Researcher: What chemical problem does this site on the DUF4440 domain-containing protein from Actinomycetota pose?

Modeller: It mixes greasy strand residues and proline-rich loops with polar groups, arginines among them. A binder has to cover the nonpolar surface without burying those polar groups unpartnered. All the structures and binding outcomes here are computed, and none comes from an assay.

Researcher: The target sequence is: MRSTENEIRDLGARWADAEVRGDTEALDAMTTADFTLVGPLGFVLGKPQWLQRYRGGDLVTEKLDWTEVDVRDHGTAAVSVGVHTQEGTHQGNRVDGRFRVTHVFVRDDDRWLIAGIHLSPIGGPPPFARPEAPGR

The starting design, an 80-residue helical minibinder, is: MTKEERLAALRKLRDELRELHANPNSPMDPEDYYAQIAAIKSALKKVEDGDEDANAEIDKLIEEIKEIANKLFSLLALEP

Structure prediction before any mutation:
Amino acid sequence: MRSTENEIRDLGARWADAEVRGDTEALDAMTTADFTLVGPLGFVLGKPQWLQRYRGGDLVTEKLDWTEVDVRDHGTAAVSVGVHTQEGTHQGNRVDGRFRVTHVFVRDDDRWLIAGIHLSPIGGPPPFARPEAPGR
Amino acid sequence: MTKEERLAALRKLRDELRELHANPNSPMDPEDYYAQIAAIKSALKKVEDGDEDANAEIDKLIEEIKEIANKLFSLLALEP
């Protein structure tokens, strides 16, 4: 029998795998109709724009590690905070990075869906103002 | 790396930094852009002149700028 935390961790693992496979049908099925993605500079993508990046071949995620995950269960909603470490390309440019990631989950009948993903830089200096490695 | 590979890598990084500099959403500090471009131009001249004593320094520069460009592009990947 799976706890809510285990269900959420499994859904997040399937999300990470679907990103790596570029599986837009899986990504569509695990997200709410009004799903949004907020990038590390605060830009907002709706689900159609997000999925089209994979369908069009502009975005390729080669590796996605979702680690250091903390899950907070609020009944019909859950929130996770973790570390999103990616390798890939966007429009021919490397987009390897490490971000703080929040997922917002909502329960729809007997299953969980991702309602939103929010990426943020993890602390430290701007790339050219301080040491290249992220600071604390 | 061969001479030709160093030239190609440096030219690619120069072009990537120009792309980032031209993007109004890029968080790249203009002073850092000009410093990196100047460093690339100096490295290109040394490679073109056959200054093999500079190769280790140039290879380090290439990797440092690759990391810089990569971080900036990763921040920009989700721009509208």

What does P80I do at the binder's C-terminus?

Modeller: Predicted affinity falls steeply. Binder Pro80 rests against target Phe43, whereas the isoleucine candidate has no reliable placement on the target. Proline's rigid ring may help shape the tail. The starting design remains the parent, meaning the best so far, against which each candidate is judged.

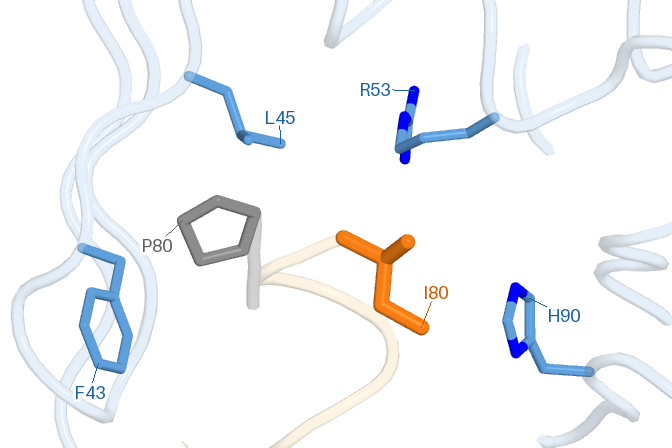
P80I near target Phe43, Leu45 and Arg53, with the old side chain gray, the new one orange and target residues blue. The close-ups each come from a single predicted structure, whose polar contacts are dashed; the description keeps to bonds found in a majority of the models.

Researcher: And K71M, in the third helix?

Modeller: Predicted affinity falls. Binder Lys71 has no steady partner, and methionine reaches target Pro127, but binder Asn25 loses its contact with target Phe43. An added nonpolar contact does not guarantee a net gain.

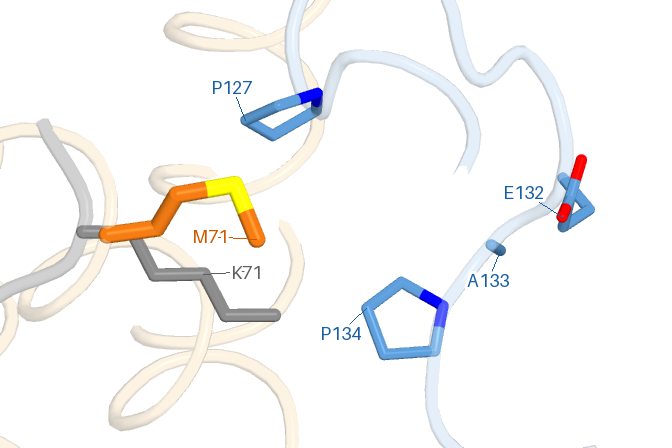
K71M with target Pro127, Glu132, Ala133 and Pro134.

Researcher: What about L78I, at the end of that helix?

Modeller: There is a large fall in predicted affinity. Binder Leu78 lies against target Leu37, Gly39 and Leu45, and with isoleucine the binding mode becomes uncertain. The two are the same size, so branching next to the backbone may be what fits poorly.

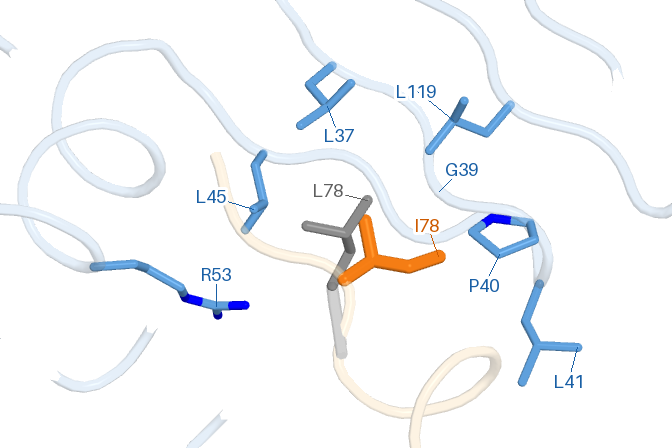
L78I laid onto the parent's pose, near target Leu37, Gly39 and Leu45.

Researcher: How does K71Y fare?

Modeller: Predicted affinity rises, and this candidate becomes the parent. Unlike lysine, tyrosine lies along target Gly124, Pro125 and Pro126, plausibly because a flat ring suits prolines and exposed glycine backbone. Binder Pro27 also gains target Leu41 and binder Leu75 gains target Pro121, while binder Met28 and Leu72 let go of target Phe128.

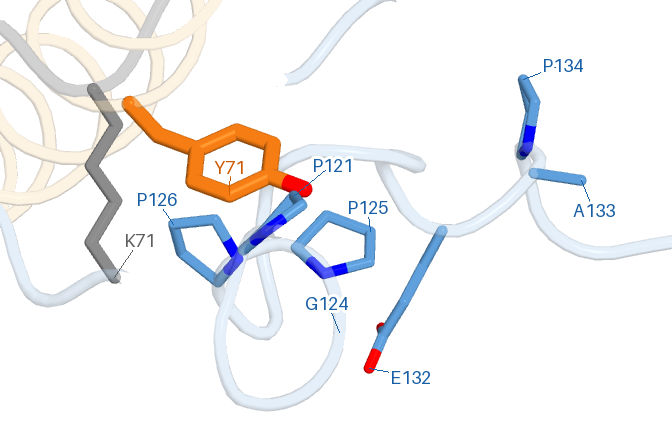
K71Y with target Pro121, Gly124, Pro125 and Pro126.

Researcher: On that parent, what does P80V give?

Modeller: A fall in predicted affinity. Proline's contact with target Phe43 goes. The valine backbone hydrogen-bonds to target Arg53, but binder Glu79 loses its own backbone bond there, and binder Leu78 trades target Leu37 for Pro40 and Phe99. The tail seems to settle differently without proline.

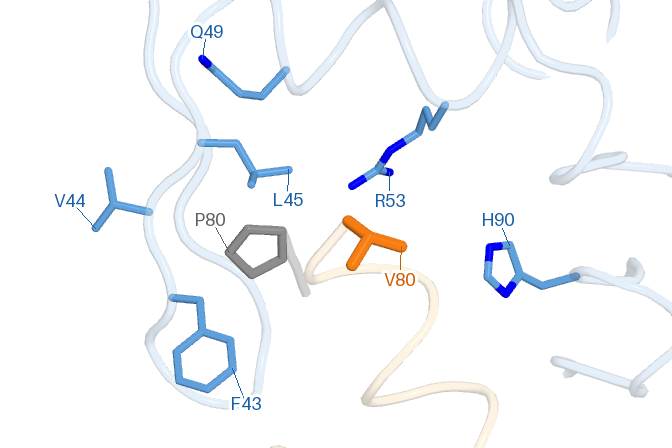
P80V with target Phe43, Leu45 and Arg53.

Researcher: What follows from E64D, in the third helix?

Modeller: Predicted affinity is essentially unchanged, so the parent stays. Glutamate touches target Phe128, and the shorter aspartate touches target Ala129 instead. Neither contact appears preferable.

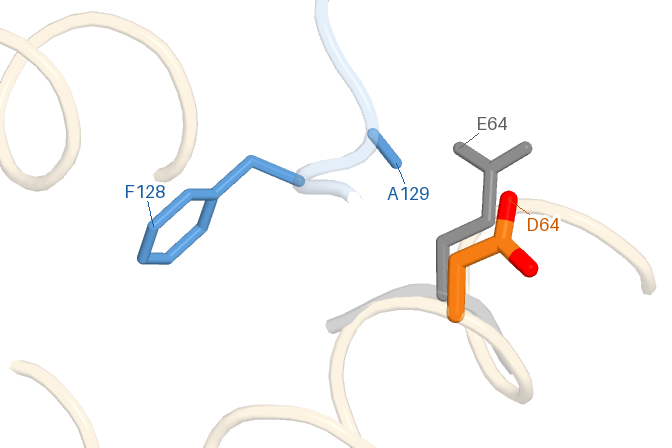
E64D with target Phe128 and Ala129.

Researcher: And F73T with L76M, further along that helix?

Modeller: Predicted affinity falls for the pair. Binder Thr73 keeps phenylalanine's contact with target Asn93 and adds a hydrogen bond to the target's Arg94 backbone, while binder Met76 meets target Leu41 as leucine does. Binder Leu61 and Ile65 gain target Phe128, but binder Glu19 loses its hydrogen bond to target Asn93. Neither swap can be blamed individually.

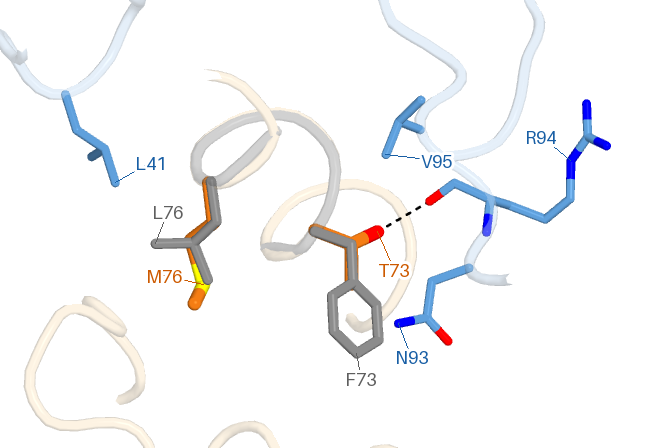
F73T and L76M with target Leu41, Asn93, Arg94 and Val95.

Researcher: What happens with Y71F?

Modeller: Predicted affinity holds about level, and the parent keeps tyrosine. Phenylalanine still covers target Gly124 and Pro125, though not Pro126, and binder Ala35 picks up target Arg130. This suggests that the ring matters more than its hydroxyl.

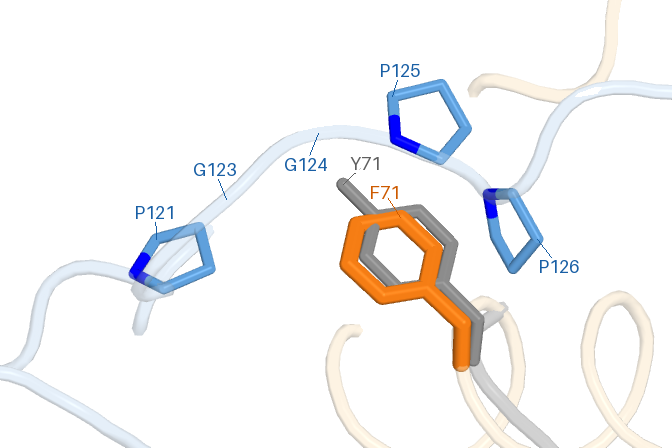
Y71F with target Gly124, Pro125 and Pro126.

Researcher: And F73I by itself?

Modeller: Predicted affinity falls sharply. Binder Phe73 leans on target Asn93, but the isoleucine candidate yields no dependable arrangement. A flat ring may suit the target's amide better than an aliphatic chain does, though there are no new contacts to check that against.

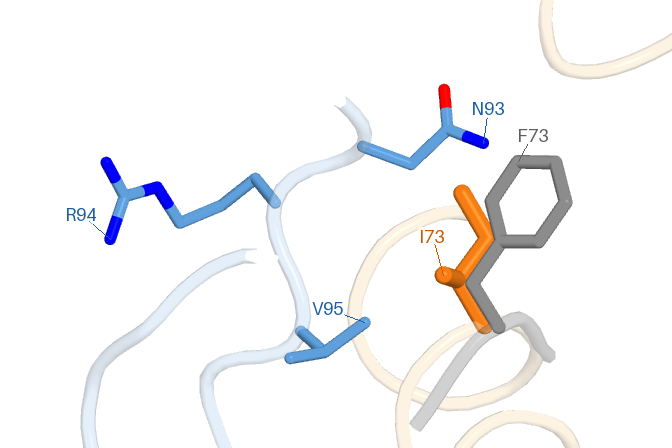
F73I with target Asn93, Arg94 and Val95.

Researcher: What about S74D in the third helix, together with P80Q?

Modeller: The fall in predicted affinity is large. In the parent, Ser74 touches target Val95 and Pro80 touches target Phe43; this candidate cannot be placed with confidence. A charge beside valine could be costly, as could losing the proline, but their effects cannot be separated.

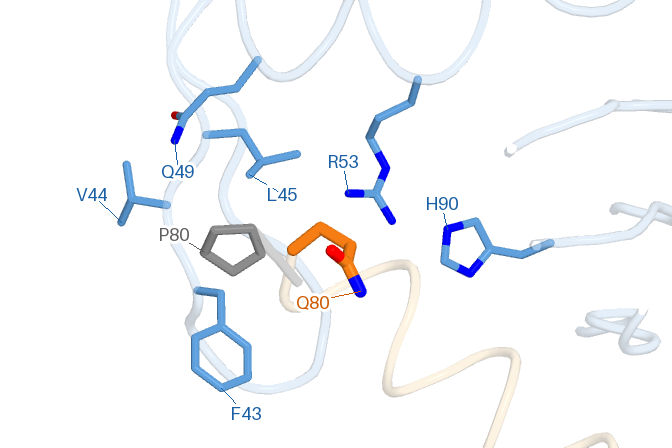
P80Q laid onto the parent's pose, near target Phe43, Leu45 and Gln49.

Researcher: How do E16Q in the first helix and I68F in the third fare together?

Modeller: Predicted affinity rises, and both swaps pass into the parent. Binder Glu16 only grazes target Asn93, whereas glutamine, whose amide can both donate and accept, hydrogen-bonds to it. Binder Ile68 touches target Phe128, while phenylalanine meets target Pro125. Binder Leu61 gains target Phe128, and binder Asp29 and Glu31 form salt bridges with target Arg130. The credit belongs to the pair.

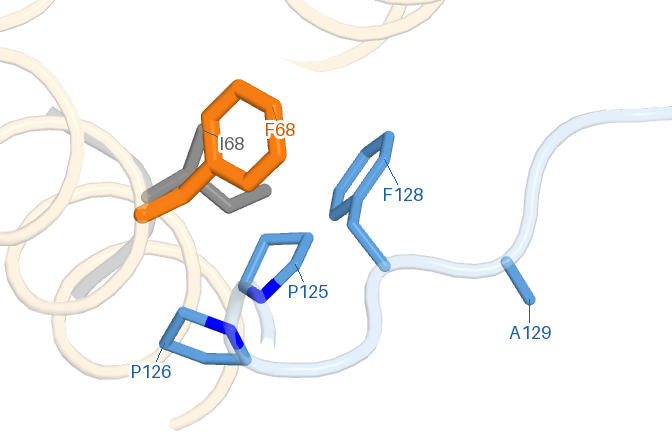
I68F with target Pro125, Pro126 and Phe128.

Researcher: What does L76Y do?

Modeller: It makes predicted affinity fall. Tyrosine touches target Leu41 just as leucine does, so its bulk finds no new partner. Meanwhile binder Glu19 loses its hydrogen bond to target Asn93, and binder Asp29 and Glu31 lose their salt bridges to target Arg130.

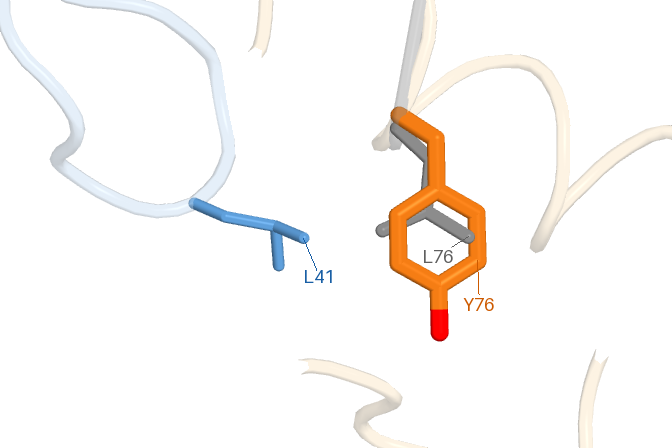
L76Y with target Leu41.

Researcher: And Y71L?

Modeller: Predicted affinity falls a long way. Tyrosine spans target Gly124 through Pro126, but leucine reaches only Pro126. Binder Leu61 and Ile65 also leave target Phe128, and binder Asp29 loses its bridge to target Arg130. Taken with methionine and phenylalanine, this suggests that being greasy is insufficient here without an aromatic face.

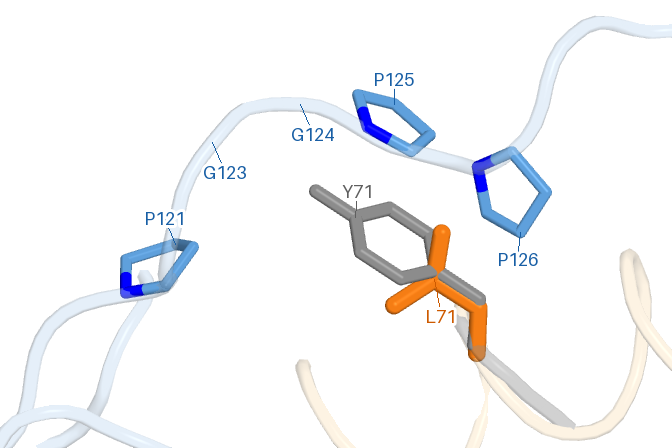
Y71L with target Gly124, Pro125 and Pro126.

Researcher: What comes of L61A, earlier in the third helix?

Modeller: Predicted affinity hardly moves, and the parent is retained. Alanine gives up leucine's contact with target Phe128. Binder Ile65 loses that partner too, and binder Asp29 and Glu31 lose their bridges to target Arg130. Binder Phe68 now reaches target Phe128, which may compensate.

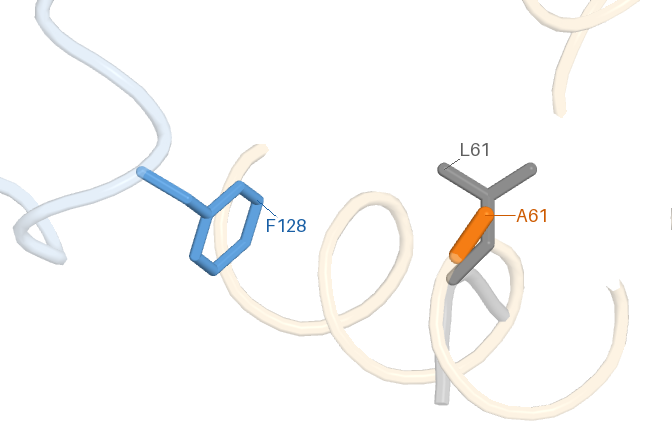
L61A with target Phe128.

Researcher: How about L78Y?

Modeller: Predicted affinity rises, making this the new parent. Leucine touches target Leu37 and Leu45. Tyrosine keeps the former, leaves the latter, reaches target Gly39, Pro40, Arg53 and Leu119, and hydrogen-bonds to target Gln86. The pocket apparently has room for a longer, flat side chain with a polar tip.

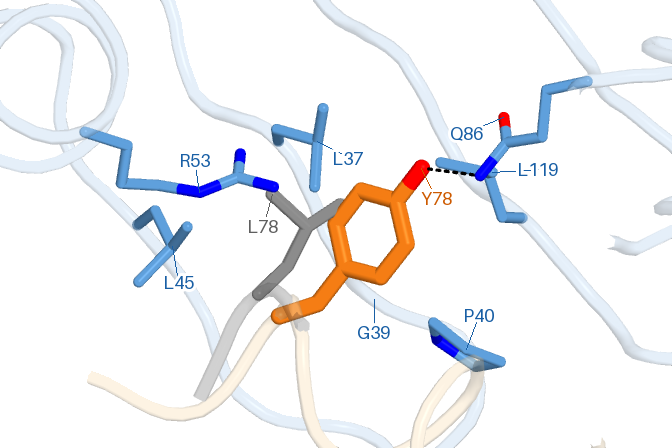
L78Y with target Leu37, Pro40, Arg53, Gln86 and Leu119.

Researcher: And D32E in the second helix, with F73M?

Modeller: This candidate's predicted affinity falls. Either acid at binder position 32 forms a salt bridge with target Arg130, and methionine touches target Asn93 as phenylalanine does. The contacts do not explain the result. Losing the ring is a possible cause, but it is not isolated here.

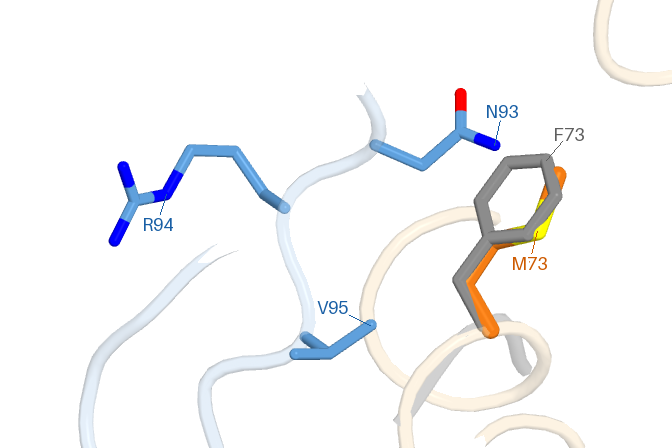
F73M with target Asn93, Arg94 and Val95.

Researcher: What is the result of L76F?

Modeller: Predicted affinity falls. Phenylalanine keeps leucine's contact with target Leu41, and binder Tyr78 even gains target Phe99, so the contacts offer no clear cause. Since tyrosine also fares worse at binder position 76, leucine's compact shape may fit better than a ring.

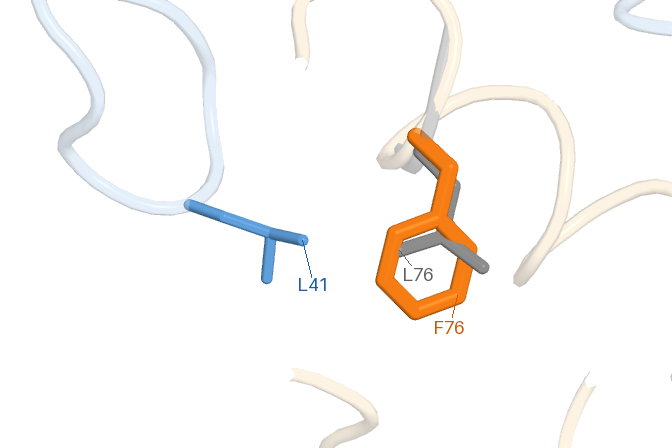
L76F with target Leu41.

Researcher: What about H21N in the first helix, with E67A in the third?

Modeller: Predicted affinity stays much the same, and neither swap is kept. Neither histidine nor asparagine at binder position 21 has a steady partner. Alanine touches target Pro126 as glutamate does, suggesting that this contact does not need the charge.

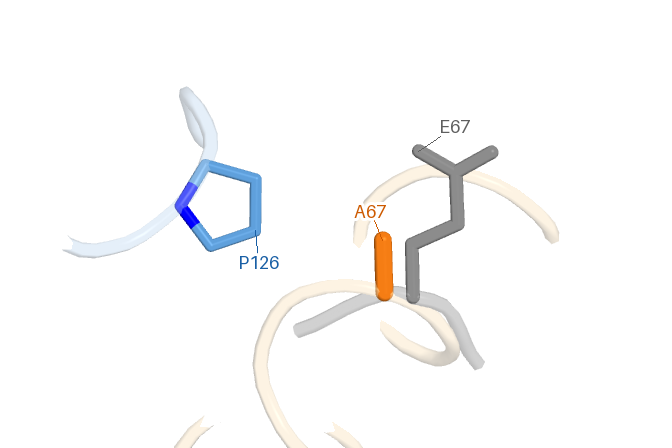
E67A with target Pro126.

Researcher: Which design ranks best overall?

Modeller: The one carrying E16Q, I68F, K71Y and L78Y, whose predicted affinity is far above the start's and whose interface is modelled with confidence. Its sequence is: MTKEERLAALRKLRDQLRELHANPNSPMDPEDYYAQIAAIKSALKKVEDGDEDANAEIDKLIEEIKEFANYLFSLLAYEP

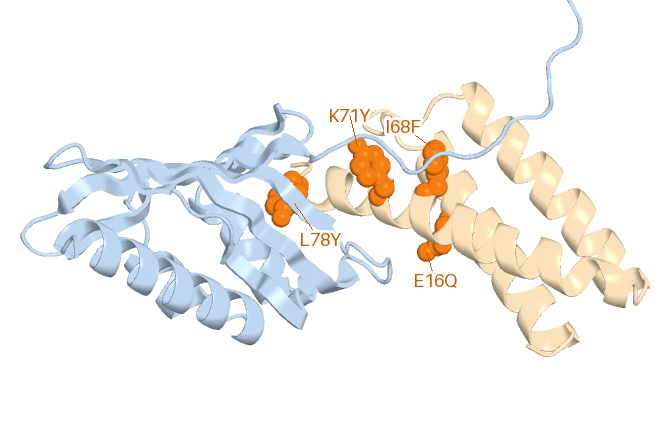
The whole final complex, with the target pale blue, the binder pale orange and the side chains that differ from the start as orange spheres.

Researcher: So what does this target want from a binder?

Modeller: The predictions favor an interface carried by the binder's third helix and tail. They favor an aromatic ring at binder position 71, along target Gly124 and Pro125, and tyrosine at 78, filling the pocket by target Leu37 and Leu119 while bonding to target Gln86. They also favor keeping binder Phe73 against target Asn93, binder Leu76 against target Leu41, and binder Pro80 against target Phe43.

Binder Gln16 and Phe68 are favored as a pair, offering an amide to target Asn93 and a ring to target Pro125. Binder Leu75 covers target Pro40, Leu41, Phe99 and Pro121, and the second helix's acids meet target Arg130, though no candidate isolates their worth. Binder positions 21, 61, 64 and 67 tolerate the swaps tried.

The predictions argue against methionine or leucine at binder position 71, isoleucine at 73 or 78, aromatic rings at 76, and replacing the terminal proline. At these positions, shape appears to count for more than greasiness alone.